# A nanobody against the glutamine amidotransferase MTH_191

This nanobody covers the end of a helix and the neighbouring loops on MTH_191, a putative glutamine amidotransferase from Methanothermobacter thermautotrophicus. That surface offers a hydrophobic patch, exposed backbone and charged side chains.

Target sequence: CGIAGVVYKDGKLHSVGADMTRMLHALQHRGPDSAGFAIYGGLGLEENDYLLNIEVKDKPGLLDMVKETVELVSPIGSDEVIPSVENHIIYRCRITLESFSQLKPLIMDIDSIDDVIVLNGSHSFEMIKDVGSVLEIADRYDTWSKKGTHAIGHTRFSTESIVDRYHAHPFQSYIIPDITVVHNGQITNYWKIREPLERKGHIFETNNDTECIVHYVADKLASGYSLEEALEQSVKDMDGPFSYIVGTPQGVGIAKDQLGLRPGVMAENDEVFAVASEEVSLREVMDTSEVEQISPGEVRVYEI

Starting nanobody: EVQLVESGGGLVQPGGSLRLSCAASGSIFSSYAMAWYRQAPGKGRELVAGISSGGSTNYADSVKGRFTISRDNAKNTLYLQMNSLRPEDTAVYYCAARIWTHSGYSDYWGQGTLVTVSS

Co-folded model of the target and the binder:
């Protein structure tokens, strides 16, 4: 698995989709299974609008049923259908909600439709995740043209027991808006982390340890921690070899386990901060002469 | 906009107790996550405890079991009950209010109240 992140310090729109595509492609040296992107800052949605991102099996009447379910809550604004593999389409639609708290219940209602899975709903970022190579996904979703202020991404290398769009990174929590995580490694005590979060009302959709990370970080942020503080505490609480990147509307955060067992490098110049599993990925977005290794137990936060 | 004013600091002997208060004025207190921070001489500001708008709490390891954060939304007031105080708890304590929205993150800070733990 490989992870990458890029942040433009000036807070203006840049070709981060193209940047992330090149960074992830550089990490796909060996038979890729899936890739995912969270691209922040470019959607330009009005304050109460959200983008829903829905996987729908390509069969008669099903998309209409999805639209009817959405329309019980909100008129549909702009929408699009993206043909995908394995007899599926990806339906994306803009909706308006009275509050953020309506988002997860709507997602759960749509998810209750057979052969329909909501991949995410968001305001400040676009999630793209699918099976296939980085370049296949980039062509399918036109990641090359996506603009934003920052992005995080993930690519998976072969031999997982489950390979589908739903289990691809990034993962998202809905306790607070627009938090995403990409992860390389394993959280060996994830059940001990998960149980208290469930008691606090977090709803887990998978048994994936990366989902546990995003819920943990969101919980700390919701209780008044800064991002840096949340990540510092995670390094103390979580066991196992891990490196992860969290995306937020304001930037990214990086954390590495106390033993430092997963690879990770980062670099920074006057314009850009970047992080990746391998140096070859950083070279896609900046001069690599100033590359640092991420130290054991290290936490870094870059906010625009 | 939210304005925060801390009170309750003072001199206390090791093993003693103090209760800090943070009065909030301005807009909706009940929607904010709240936190206590402290800054010891020569050190950076560090998180002590946090409490969500819904009442869920988190504590720094150094204070677990000794300090209790609570909030009274009817009075727009945040509290920190500090028991079994130690000399290393000596610091200026700050109240913070935070809100995370889909457009960003905002925080507000009080001016602080001094707690001194010495014999």
């Amino acid at each position: 698995c490989g992870i990458a992140g890029v942040v433009y310090k000036d807070g203006k729109l840049h070709s981060v989709g193209a940047d992330m595509t090149r960074m992830l492609h550089a990490l796909q040296h060996r038979g890729p299974d899936s890739a995912g992107f969270a691209i922040y800052g470019g959607l330009g949605l009005e304050e109460n609008d959200y983008l829903l991102n829905i996987e729908v099996k390509d069969k008669p009447g099903l998309l209409d049923m999805v639209k009817e379910t959405v329309e019980l809550v909100s008129p549909i604004g702009s929408d699009e259908v993206i043909p995908s593999v394995e007899n599926h389409i990806i339906y994306r639609c803009r909706i308006t909600l009275e509050s953020f708290s309506q988002l997860k219940p709507l997602i759960m209602d749509i998810d209750s439709i057979d052969d329909v899975i909501v991949l995410n709903g968001s305001h400040s970022f676009e999630m793209i995740k699918d099976v296939g190579s980085v370049l296949e996904i980039a062509d399918r979703y036109d990641t090359w043209s996506k603009k934003g202020t920052h992005a995080i991404g993930h690519t998976r290398f072969s031999t997982e027991s489950i390979v589908d769009r739903y289990h691809a990174h990034p993962f998202q929590s809905y306790i607070i808006p627009d938090i995403t995580v990409v992860h390389n490694g394993q959280i060996t005590n994830y059940w001990k982390i998960r149980e208290p979060l469930e008691r606090k009302g977090h709803i887990f959709e998978t048994n994936n340890d990366t989902e546990c990370i995003v819920h943990y970080v969101a919980d700390k942020l919701a209780s008044g921690y800064s991002l840096e503080e949340a990540l510092e505490q995670s390094v103390k609480d979580m066991d196992g070899p891990f490196s992860y990147i969290v995306g937020t509307p304001q930037g990214v955060g990086i954390a590495k386990d106390q033993l430092g067992l997963r690879p990770g490098v980062m670099a920074e110049n006057d314009e850009v901060f970047a992080v990746a599993s391998e140096e070859v990925s950083l070279r896609e977005v900046m001069d690599t002469s100033e590359v640092e290794q991420i130290s054991p137990g290290e936490v870094r936060v870059y906010e625009i | 906009e939210v304005q925060l004013v801390e009170s309750g600091g003072g001199l206390v002997q090791p093993g003693g107790s103090l209760r800090l208060s943070c009065a909030a004025s301005g807009s909706i207190f009940s929607s904010y996550a709240m936190a206590w921070y402290r800054q010891a001489p020569g050190k950076g500001r560090e998180l002590v405890a946090g409490i969500s708008s819904g009442g869920s709490t988190n504590y720094a390891d150094s204070v677990k079991g000794r300090f209790t954060i609570s909030r009274d939304n009817a009075k727009n007031t945040l509290y920190l009950q500090m028991n079994s105080l130690r000399p290393e708890d000596t610091a200026v304590y700050y109240c913070a209010a935070r809100i995370w929205t889909h457009s960003g993150y905002s925080d507000y800070w009080g001016q602080g109240t001094l707690v001194t733990v010495s014999s």

Numbering is sequential along each chain and follows no antibody scheme. All structures and binding effects are computed rather than measured, so they may be mistaken.

At the start, the binder's CDR2 loop lies along target Lys220, Ser223 and Tyr225, while its framework residue Tyr37 meets target Glu229. From CDR3, Trp100 reaches the hydrophobic patch around target Ile176 and Leu221.

## The flanks of CDR3 and CDR1

The Y105W variant is predicted to bind much more weakly than the start. Binder Tyr105 hydrogen-bonds through its backbone to target Gln250. Tryptophan could in principle keep that bond, so its larger ring may be the difficulty, but the new complex is too uncertain to tell. The start remains the working design.

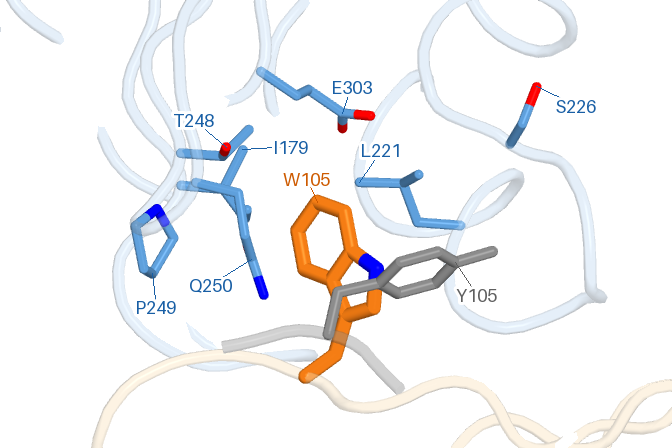
Y105W near target Leu221, Pro249 and Gln250, with the old side chain gray, the new one orange and target residues blue. Here and below, any dashes link polar atoms that lie close in one sampled model; the text counts only contacts that most of the models share.

S27F/I28T/A96T is also predicted to bind far more weakly and is dropped. None of the original residues touches the target consistently, and the variant cannot be placed reliably, so contacts leave the loss unexplained.

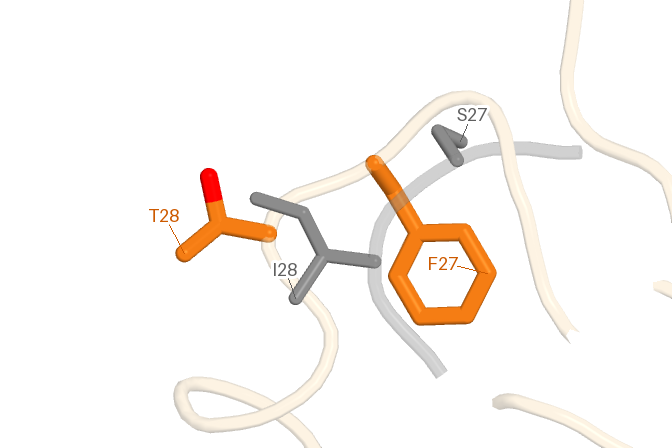
S27F and I28T, with no target residue close enough to draw.

## CDR2, CDR1 and the end of the target helix

With S31I/N58D/S106F, the nanobody is predicted to bind more tightly. Binder Asn58 hydrogen-bonds to target Lys220 and Ser223, whereas Asp58 forms a salt bridge with Lys220 and a hydrogen bond to target Tyr225. Binder positions 31 and 106 make no lasting contact before or after. Pairing an acid with the lysine is the likeliest explanation, although this variant does not isolate it. All three replacements enter the working design.

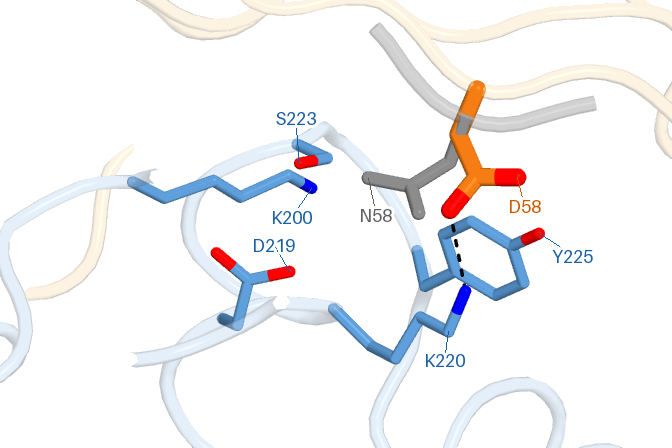
N58D among target Lys220, Ser223 and Tyr225.

Adding S27F/A35S/S56N gives a variant predicted to bind much more weakly, and it is set aside. Binder Ala35 and Ser56 only graze target Gly224 and Lys200, respectively. Without a dependable model of the new complex, the loss cannot be traced to any one replacement.

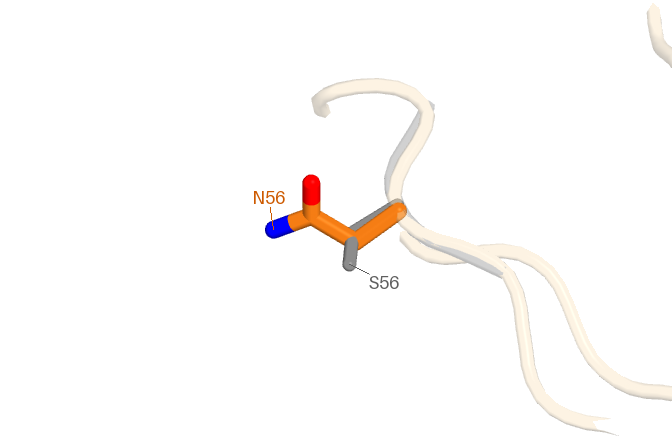
S56N, with the old binder laid onto the new pose and no target residue close enough to draw.

S27F/A33I is likewise predicted to bind far more weakly. Binder position 27 stays off the target, while Ile33 presses against target Ala222, where alanine only skims the helix end. Binder Tyr37 and Arg98 gain hydrogen bonds to the target backbone, but Ile51 loses its backbone pairing with target Ser223, Asp58 its hydrogen bond to target Tyr225, and Arg98 its salt bridge with target Glu229. The extra bulk may shift how the nanobody sits. Neither replacement is kept.

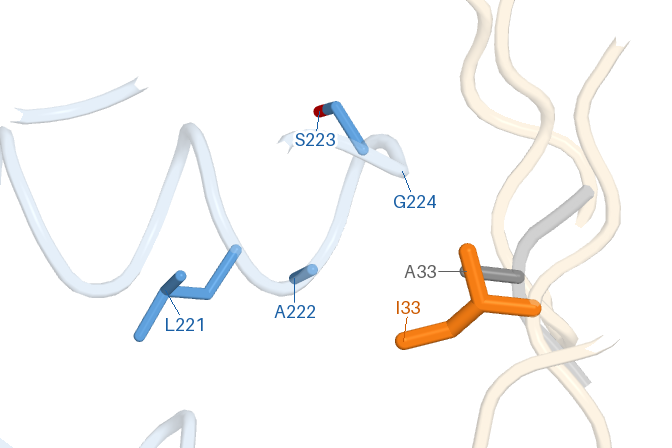
A33I beside target Leu221, Ala222, Ser223 and Gly224.

The pair S56N/D107Q is predicted to bind much more weakly, leaving the working design unchanged. Binder Ser56 brushes target Lys200, and Asp107 has no regular target partner. The variant's placement is uncertain, so its contacts offer no explanation.

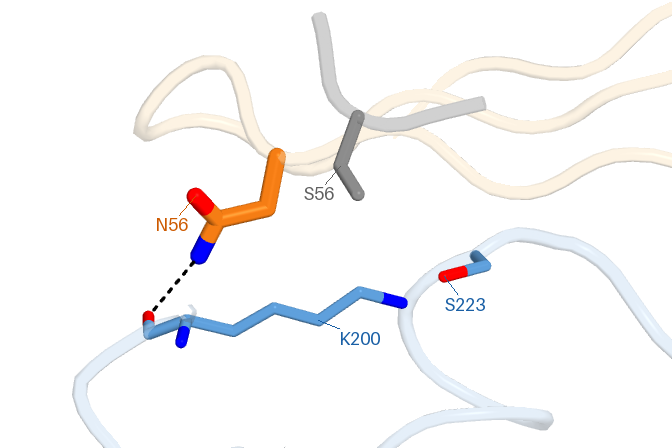
S56N near target Lys200 and Ser223.

## The hydrophobic patch and its surroundings

W100Y alone is predicted to bind more tightly and joins the working design. Binder Trp100 rests against target Ile176, Ile179, Leu221 and Thr248. Tyrosine keeps Ile176 and Leu221 as partners and adds a hydrogen bond to the backbone of target Tyr225. Nearby, binder Arg98 now leans on target Tyr225 and binder Tyr105 on target Ile176, while binder His102 trades target Tyr50 and Pro177 for the backbone of Glu47. The smaller ring plausibly lets the whole loop settle differently.

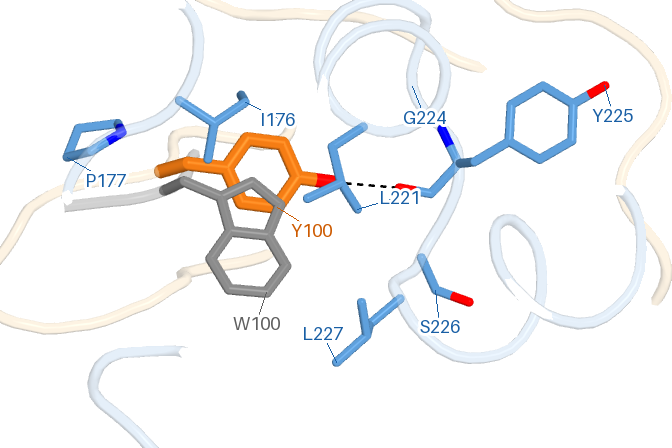
W100Y among target Ile176, Leu221 and Tyr225.

On its own, S56N is predicted to bind about as tightly as the working design and is not adopted. A glancing contact with target Lys200 becomes one with target Ser223. This suggests that its companion replacements drive the earlier losses, though the background differs at binder position 100.

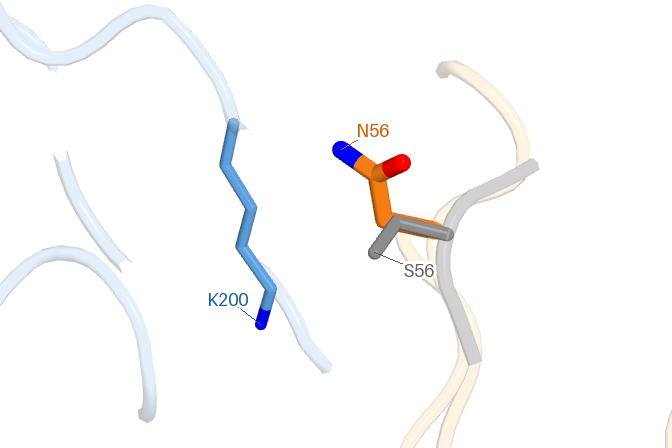
S56N beside target Lys200.

I28T/I31S/Y100W is predicted to bind more weakly and is discarded. Binder positions 28 and 31 remain without stable target contacts. Trp100 regains target Ile179 and Thr248, but the backbone hydrogen bond disappears, along with the neighbouring contacts that accompany tyrosine. This mirrors W100Y and points to tryptophan as the probable cause: touching more of the target need not help.

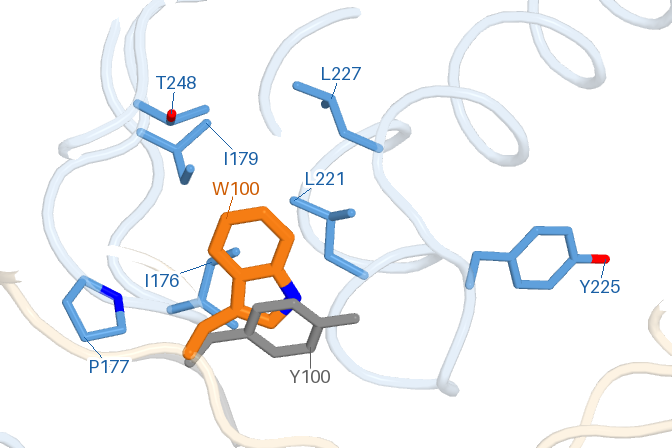
Y100W among target Ile176, Ile179, Leu221 and Thr248.

For A33I/S56N/A96V/Y100W, the prediction is again weaker binding. Binder Ile33 lies against target Ala222 and Ser223, binder Asn56 hydrogen-bonds to the backbone of target Lys200, and binder Val96 stays clear of the interface. However, Trp100 lacks tyrosine's hydrogen bond, and binder Ile51 loses its backbone pairing with target Ser223, as in the other Ile33 variant. The new contacts apparently fail to compensate, and the working design stands.

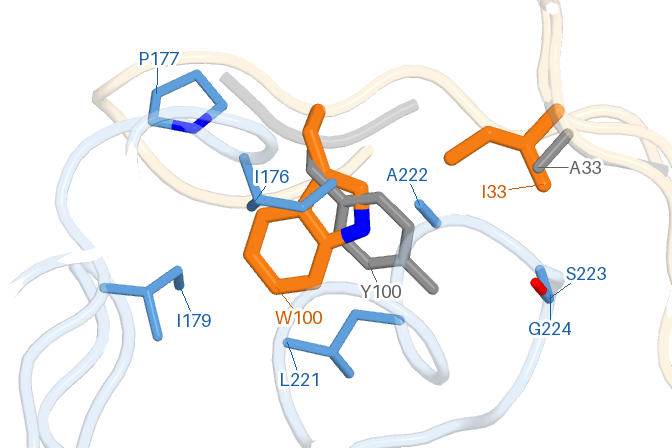
Y100W and A33I near target Ile176, Leu221, Ala222 and Ser223.

A33V/A35S/Y100W is predicted to bind far more weakly and is rejected. Both binder alanines sit lightly against the helix end near target Gly224, so larger side chains may crowd it, adding to the cost of tryptophan. No trustworthy structure emerges to check that idea.

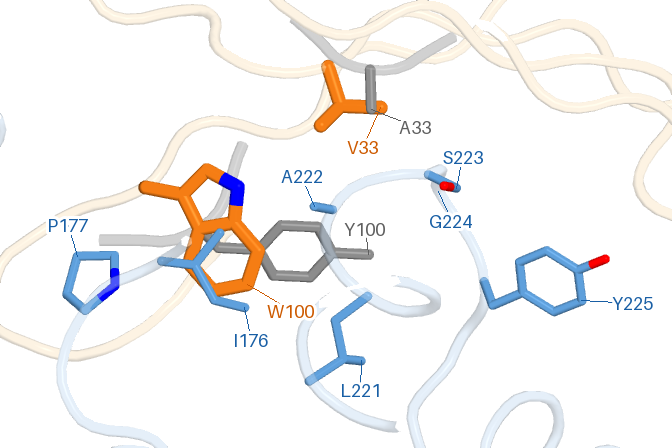
Y100W and A33V near target Ile176, Leu221, Ala222 and Gly224.

Y100F leaves predicted binding essentially unchanged. Binder Phe100 keeps its contacts with target Ile176 and Leu221 and adds Ala222, but has no hydroxyl to offer the backbone of target Tyr225. Binder Arg98 bonds there instead. Tyrosine's advantage over tryptophan may therefore owe more to ring size than to the hydroxyl. The working design retains Tyr100.

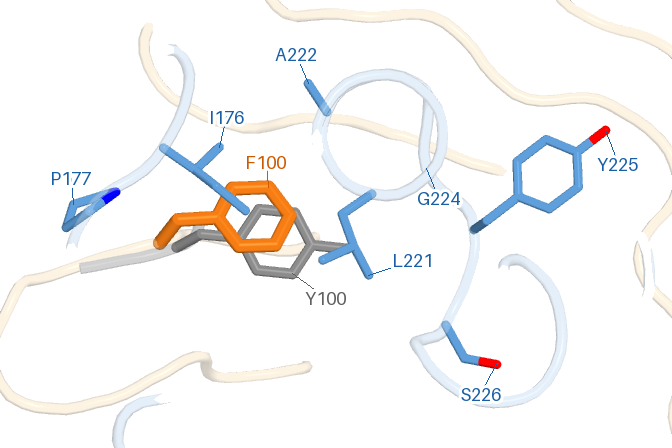
Y100F among target Ile176, Leu221, Ala222 and Tyr225.

## CDR2 and the surface around target Ser223

The I31D/S56N/D58E variant is predicted to bind more tightly and becomes the working design. Binder Asp31 and Asn56 make no persistent target contact. Glu58, one methylene longer than aspartate, keeps the salt bridge with target Lys220 and the hydrogen bond to Tyr225, and also reaches target Lys200. Bridging both lysines plausibly outweighs repulsion from nearby target Asp219, though the other replacements may contribute.

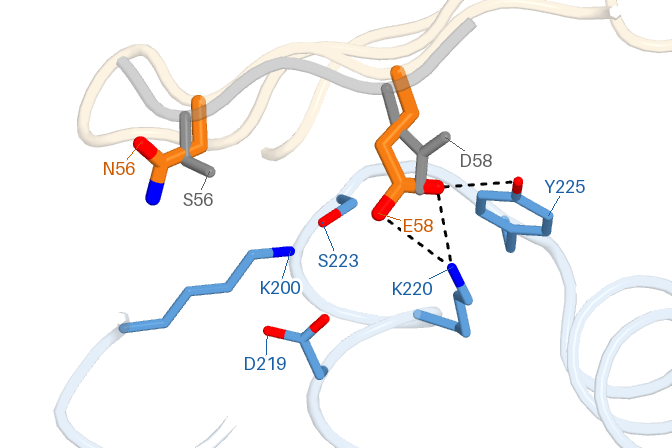
D58E and S56N near target Lys200, Asp219, Lys220 and Tyr225.

With G50Q, the nanobody is predicted to bind much more weakly, so glycine stays. Binder Gly50 just meets target Ser223, whose backbone pairs with binder Ile51. A glutamine side chain may obstruct this close approach, but the variant's position is too uncertain to confirm a clash.

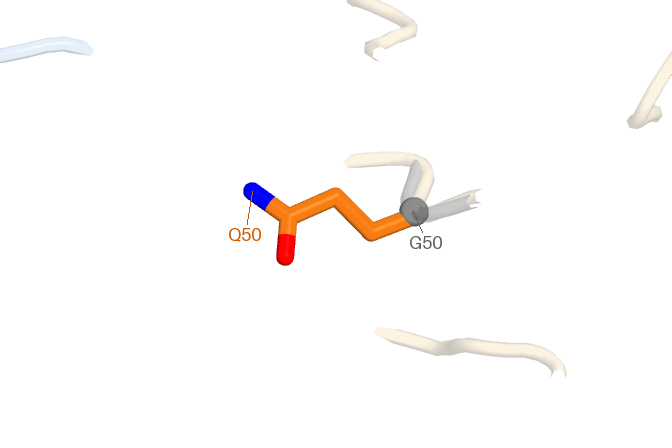
G50Q, with the old binder laid onto the new pose and no target residue close enough to draw.

## The whole interface

The best design carries S31D/S56N/N58E/W100Y/S106F relative to the start and is predicted to bind far more tightly, with a confidently modelled interface.

Its sequence: EVQLVESGGGLVQPGGSLRLSCAASGSIFSDYAMAWYRQAPGKGRELVAGISSGGNTEYADSVKGRFTISRDNAKNTLYLQMNSLRPEDTAVYYCAARIYTHSGYFDYWGQGTLVTVSS

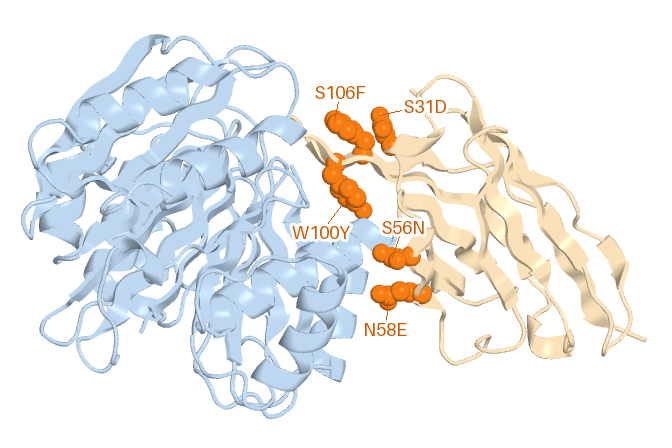
The final complex, with the target pale blue, the binder pale orange and side chains that differ from the start as orange spheres.

The predictions favor a single aromatic ring at binder position 100, tyrosine or phenylalanine, against target Ile176 and Leu221. In the best design, Tyr100 also hydrogen-bonds to the backbone of Leu221. At binder position 58 they appear to favor an acid, preferably a glutamate that reaches target Lys200 and Lys220, although it is never tested alone.

Retained binder residues carry the rest of the modelled interface. Tyr37 hydrogen-bonds to target Glu229, Leu47 covers target Tyr225, and Ile51 pairs backbones with target Ser223. In CDR3, Arg98 and His102 bond to the target backbone at Gly224 and Glu47, respectively, while Tyr105 shares the hydrophobic patch.

The predictions disfavor tryptophan at binder positions 100 and 105 and glutamine at 50. On the less direct evidence of combined replacements, they also favor keeping Ala33 and Ala35 small and avoiding S27F and D107Q.